Editing a minibinder against cold shock protein CapB

A lone tryptophan sits on the strands of the target, the bacterial cold shock protein CapB, in an aromatic patch bordered by lysines and aspartates. The starting design, a 76-residue minibinder, covered this patch mainly with its third and fourth helices. All structures and binding effects here came from computation, not measurement.

Target: MDERETGVVKWFNDKKGYGFISRESGKDIFVHYSAIASEGFRSLKEGDRVEFSVKSDDKGQAAADVRKL

Starting binder, the initial working design: SGELDEEEERRIAEEFREEARERGFDLDEFAERLDDEDPSSPRELALRAAFEMFKDGESLEEKRRAMEKFIQYLQP

The predicted pose of the binder on its target:
């Protein structure tokens, strides 16, 4: 079962579709636009509050199922 | 004033190269391949994102934060 966290988008490149979310605890986490779960809104901007899960494996750590709040 | 001058930018870029090299990573080689290859992993995408963030930075603080994220993702 995936735990949910909230955070704030610190940087997002609209052209490339990726960026970083700052977390209340822990280091910033990477986000790719394909992880954004909202219909029709697959972009983020600096300052957006988001809810997300963290996926970690031997290939790295990234935000998953990202939803704007 | 407040903007990075050419020497400041050169210094922080060299620090970035050194930090990466200490961890076995050739930053210049990485930069050369950015346009060629689609990355296949979250780590590679994160490294590219942090590198872009570094290039976008307009102050030492912004560039240093980007460098820190790059280094973070070098060390899973």
């Amino acid at each position: 079962m995936d735990e949910r966290e909230t955070g704030v988008v610190k940087w997002f490149n609209d052209k490339k579709g990726y960026g970083f979310i700052s977390r209340e605890s822990g280091k910033d986490i990477f986000v790719h636009y394909s992880a954004i779960a909202s219909e029709g809104f697959r972009s983020l901007k600096e300052g957006d509050r988001v809810e997300f899960s963290v996926k970690s494996d031997d290939k790295g750590q990234a935000a998953a199922d990202v939803r704007k709040l | 004033s407040g903007e990075l001058d050419e020497e400041e930018e050169r210094r922080i870029a060299e620090e970035f190269r050194e930090e990466a090299r200490e961890r076995g990573f050739d930053l210049d080689e990485f930069a050369e391949r950015l346009d060629d290859e689609d990355p296949s992993s979250p780590r590679e995408l994160a490294l590219r994102a942090a590198f872009e963030m570094f290039k976008d930075g307009e102050s030492l603080e912004e560039k240093r934060r980007a460098m820190e994220k790059f280094i973070q993702y070098l060390q899973p």

The first step was Arg43Tyr in helix 3, where the arginine hydrogen-bonded to the backbone of target Asp58 and Lys59. The predicted hold was far looser than the working design's. Tyr43 rested against Lys59 without those bonds, and binder Ser41 lost its contact there, suggesting that packing could not replace the polar attachment to this loop.

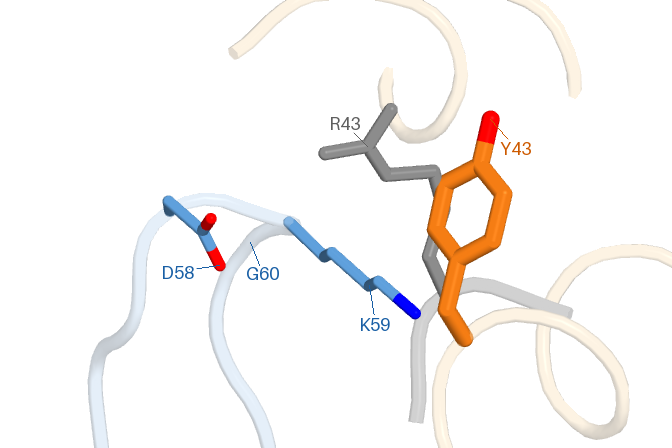
Arg43Tyr beside target Asp58 and Lys59, with the old side chain gray, the new one orange and target residues blue. Here and below, any dashes link polar atoms that lie close in one sampled model; the discussion ignores those that don't recur across predictions.

Next came Ala50Gly + Gln72Glu. Ala50 in helix 3 touched target Phe20, while Gln72 in helix 4 touched target Lys27 and hydrogen-bonded to the Asp28 backbone. The pair greatly weakened predicted affinity, and no reliable bound arrangement emerged. Glycine may have loosened the helix, or glutamate may have repelled Asp28.

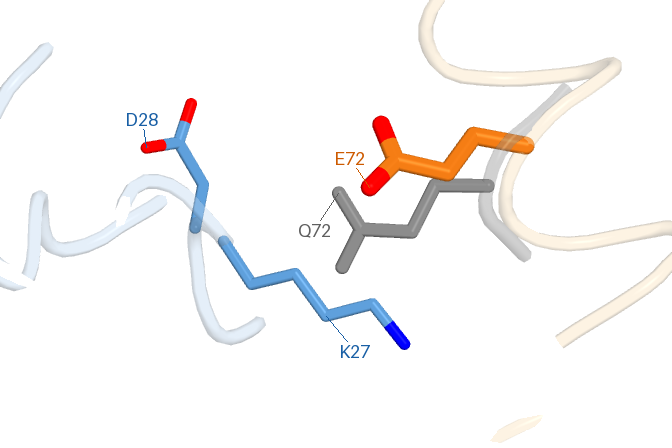
Gln72Glu near target Lys27 and Asp28.

Ala50Tyr + Met53Phe changed two helix 3 residues lying against target Phe20, with Met53 also reaching the tryptophan, Trp11. Affinity was estimated to be far below the working design's. The variant could not be placed with confidence; perhaps there was too little room for the added rings.

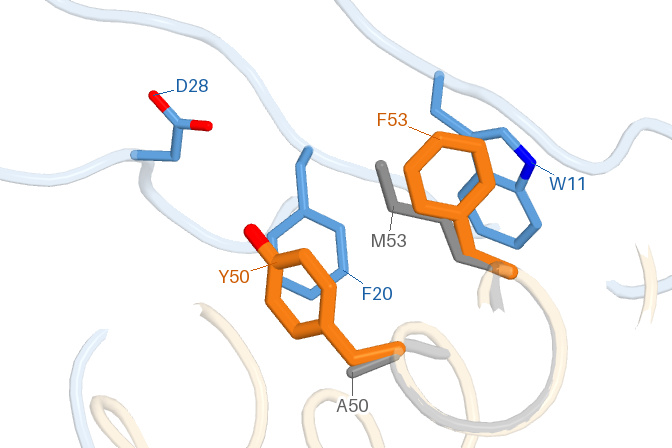
Ala50Tyr + Met53Phe laid onto the earlier pose, with target Trp11, Phe20 and Asp28.

Tyr73Asn replaced a helix 4 residue that lay against target Phe20 and Phe30 and hydrogen-bonded to the backbone of Phe30 and Gln61. Computed binding came out much weaker, with no dependable pose. Asparagine was probably too short to cover the rings or reach those backbone groups.

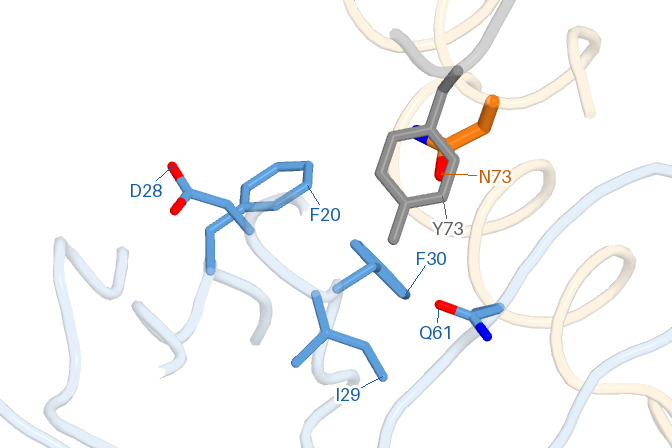
Tyr73Asn with target Phe20, Phe30 and Gln61.

Leu45Ile + Glu52Leu altered helix 3, where Leu45 touched target Phe30 and His32, and Glu52 met target Trp11 and Tyr18 and formed a salt bridge with Lys16. Together they sharply reduced modelled binding and left the placement uncertain. Leucine cannot form that bridge, and beta-branched isoleucine suits helices less well, so either could have contributed.

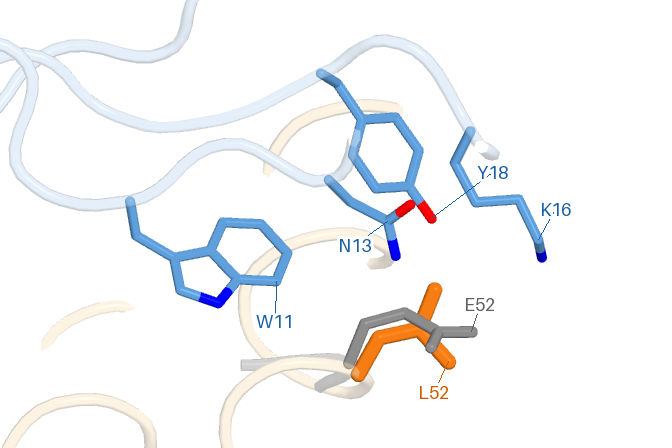
Glu52Leu laid onto the earlier pose, with target Trp11, Lys16 and Tyr18.

Lys69Gln removed a helix 4 charge; the lysine had touched target Phe20 and formed a salt bridge with Asp28. The predicted hold was looser. Glutamine still touched both, but the bridge was gone, a likely cause. Binder Arg43, Arg48 and Tyr73 also lost interactions.

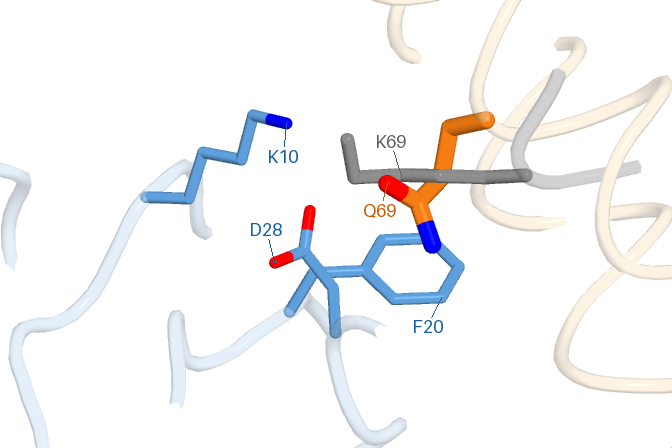
Lys69Gln beside target Lys10, Phe20 and Asp28.

Pro42Tyr changed a residue early in helix 3 that only grazed target Phe30, Lys59 and Ala62. It weakened predicted affinity. Tyrosine spread over target Lys55 to Asp57 and Gly60 to Ala62, but binder Arg43, Leu45 and Arg48 lost contacts. The large ring may have gained its surface by displacing the helix.

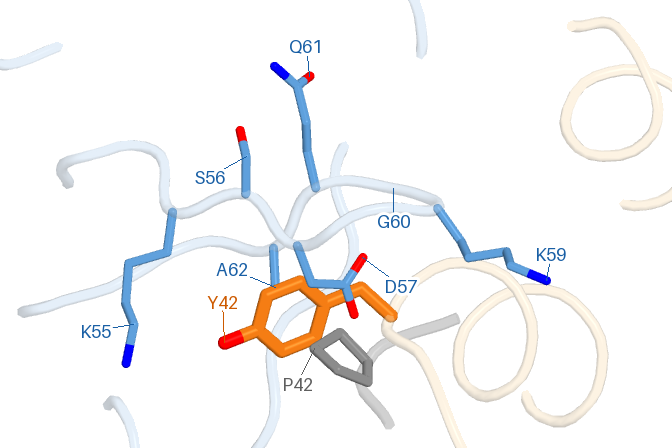
Pro42Tyr with target residues including Lys55, Asp57 and Ala62.

Leu45Met exchanged the leucine lying on target Phe30 and His32. Estimated affinity was lower than the working design's. Methionine kept both partners, yet binder Arg43 lost its hydrogen bonds to the target loop and binder Arg48 left target Tyr18. Possibly the longer side chain shifted how the helix sat.

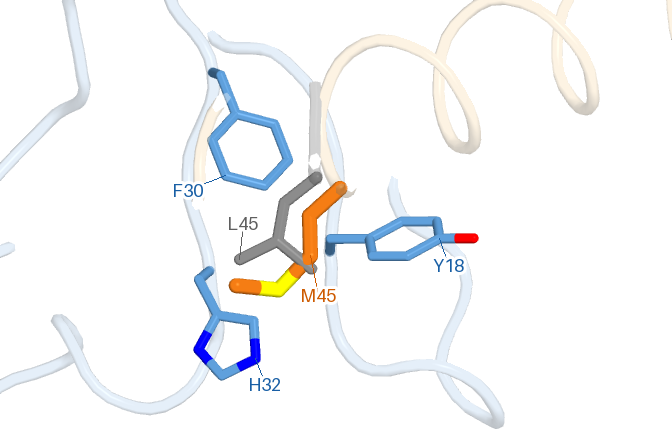
Leu45Met near target Tyr18, Phe30 and His32.

Glu52Asp shortened the acid that touched target Trp11 and Tyr18 and paired with Lys16. Computed binding came out stronger, and this became the working design. Aspartate kept the salt bridge and Trp11 contact, packed against Lys16 and hydrogen-bonded to Tyr18. The shorter chain apparently positioned the same charge better.

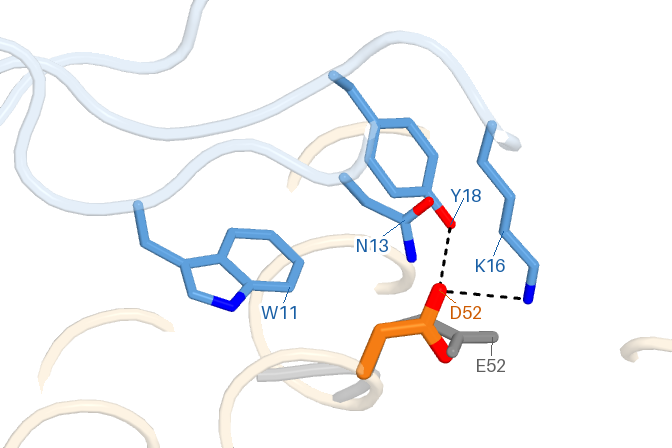
Glu52Asp among target Trp11, Lys16 and Tyr18.

Ala49Gly + Lys69Tyr changed a helix 3 alanine nestled among target Tyr18, Phe20 and Phe30, and the lysine paired with target Asp28. The edits reduced predicted binding. Gly49 scarcely reached the rings, and Tyr69 traded the salt bridge for a hydrogen bond. Binder Met53 also left target Phe20, and binder Asp56 lost a hydrogen bond to target Trp11. Thinner packing, lost charge or both could have been responsible.

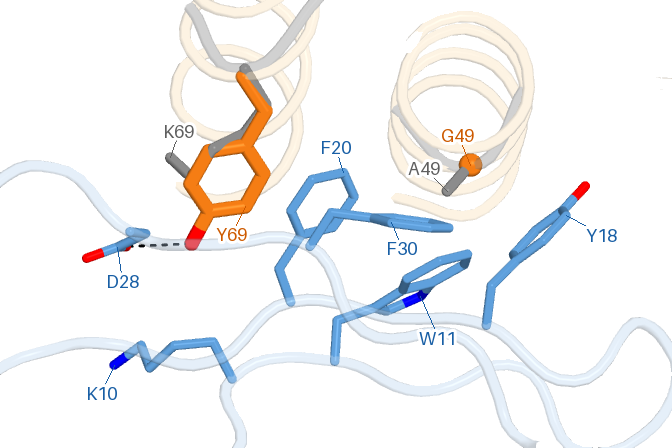
Ala49Gly + Lys69Tyr with target Tyr18, Phe20, Asp28 and Phe30.

Met53Phe + Tyr73Phe replaced the methionine on target Trp11 and Phe20 and the tyrosine bonded to the target backbone. The modelled hold was far looser, and no convincing pose appeared. Phenylalanine lacks tyrosine's hydroxyl and is stiffer and broader than methionine; either difference might have mattered.

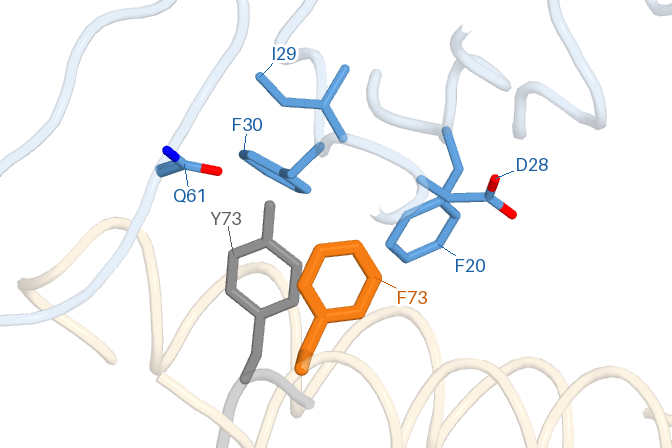
Tyr73Phe beside target Phe20, Phe30 and Gln61.

Pro39Ile + Asp52Glu changed a loop proline with no lasting target contact and the aspartate engaging target Trp11, Lys16 and Tyr18. Predicted affinity weakened. Ile39 made no lasting contact either, while Glu52 kept the salt bridge but hydrogen-bonded to target Asn13 instead of Tyr18. This fitted the earlier preference for aspartate, though the loop edit may have contributed.

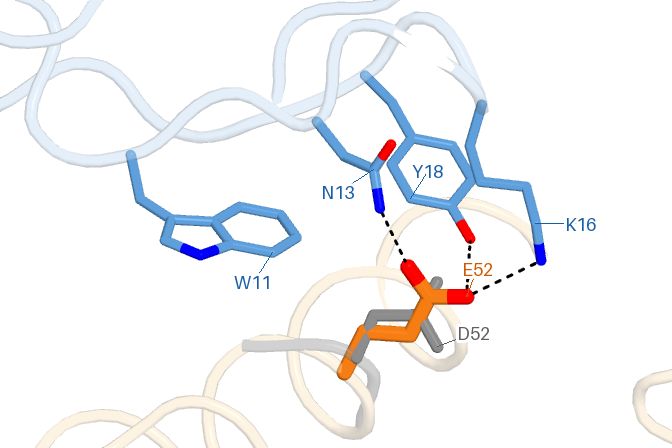
Asp52Glu with target Trp11, Asn13, Lys16 and Tyr18.

Asp52Met + Tyr73Met replaced the acid paired with target Lys16 and the ring covering target Phe20 and Phe30. Affinity was estimated to be much lower, with no trustworthy placement. Methionine presumably could reproduce neither the salt bridge nor the hydrogen bonds.

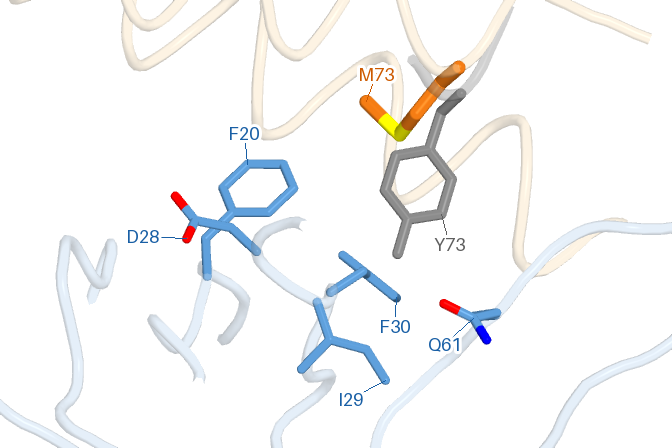
Tyr73Met laid onto the earlier pose, with target Phe20, Phe30 and Gln61.

Pro42Ile + Arg65Ala changed the proline, now just brushing target Phe30, and a helix 4 arginine without a persistent target contact. Computed binding came out stronger, so both joined Asp52 in the working design. Ile42 settled against target Ala62, and binder Asp56 gained packing against target Trp11. A modest hydrophobic contact plausibly helped, but neither edit was tried alone.

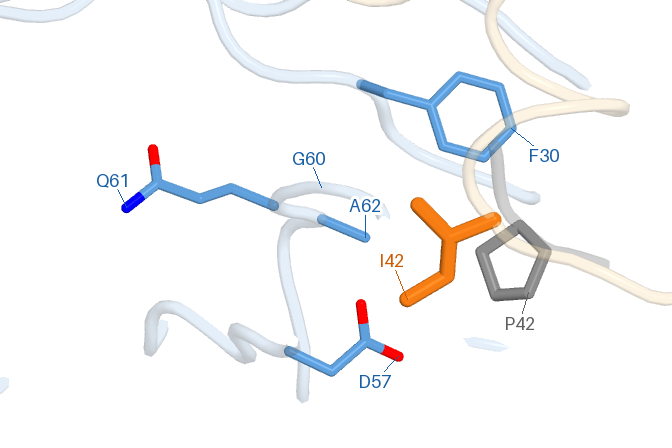
Pro42Ile near target Phe30 and Ala62.

Ala66Gly trimmed a helix 4 residue with no regular target partner. The predicted hold was about as firm as before, and the edit was not kept. Glycine found no partner either. Binder Asp56 lost its interactions with target Trp11, suggesting that they contributed little.

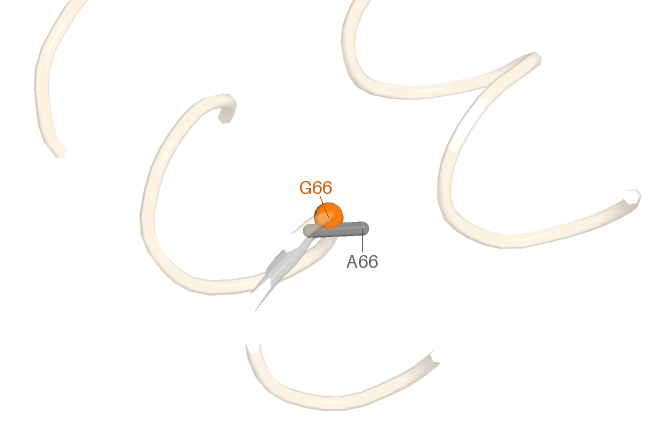
Ala66Gly, with no target residue close enough to draw.

Asp56Met + Tyr73Gln changed that helix 3 aspartate on target Trp11 and the tyrosine against target Phe20, Phe30 and Gln61. The pair greatly reduced modelled binding. Met56 only skimmed target Trp11 and Asn13, Gln73 held no stable contact, and binder Gln72 lost its hydrogen bond. Losing tyrosine seemed the likelier cause, given Tyr73Asn, although this step did not separate the edits.

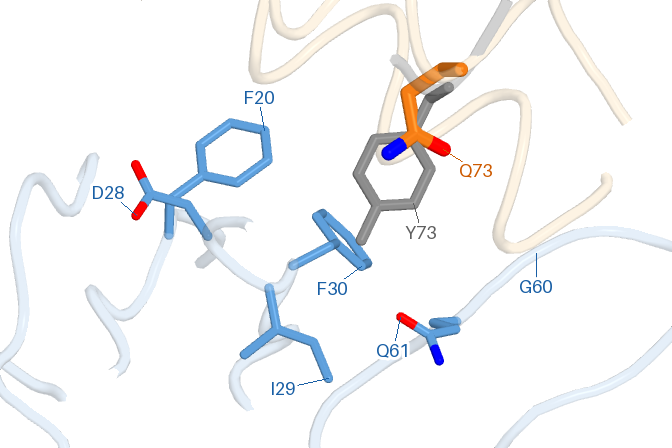
Tyr73Gln with target Phe20, Phe30 and Gln61.

Met53Ala shortened the side chain spanning target Trp11 and Phe20. It weakened predicted affinity. Alanine still touched Trp11 but no longer Phe20, so methionine's reach probably mattered.

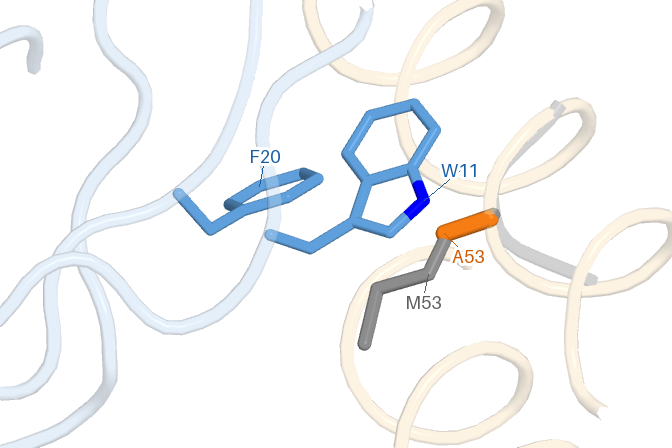
Met53Ala beside target Trp11 and Phe20.

The best design overall carried Pro42Ile + Glu52Asp + Arg65Ala. It had a confidently modelled interface and was predicted to bind far better than the start.

Final binder: SGELDEEEERRIAEEFREEARERGFDLDEFAERLDDEDPSSIRELALRAAFDMFKDGESLEEKRAAMEKFIQYLQP

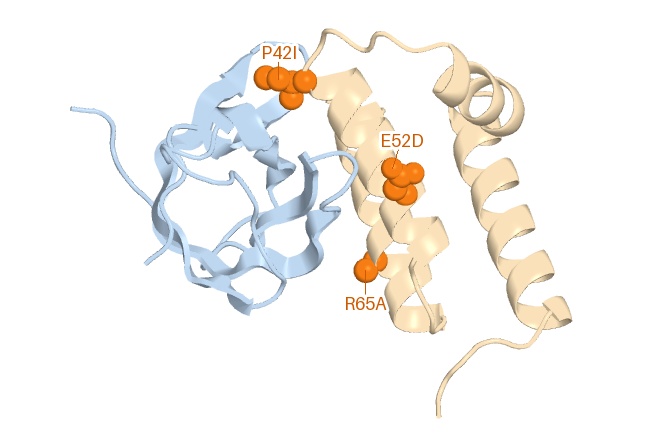
The whole final complex, with the target pale blue, the binder pale orange and side chains that differ from the start as orange spheres.

Against this target, the predictions favored a closely fitted nonpolar surface over Trp11, Tyr18, Phe20 and Phe30. On the binder, that meant leucine at 45, small alanines at 46, 49 and 50, a long, flexible methionine at 53, and tyrosine at 73 for both packing and hydrogen bonds. Every variant lacking that tyrosine fared far worse. Support for the alanines was less direct, since 49 and 50 changed only in paired edits and 46 never did.

Around the patch, the predictions favored a short acid at binder position 52 for target Lys16 and Tyr18, lysine at 69 for target Asp28, and arginine at 43 beside target Lys59. Isoleucine at 42 was favored in company with alanine at 65. They argued against removing the salt bridges, putting glycine in the contact face, or adding bulky rings, even where a ring touched more of the target.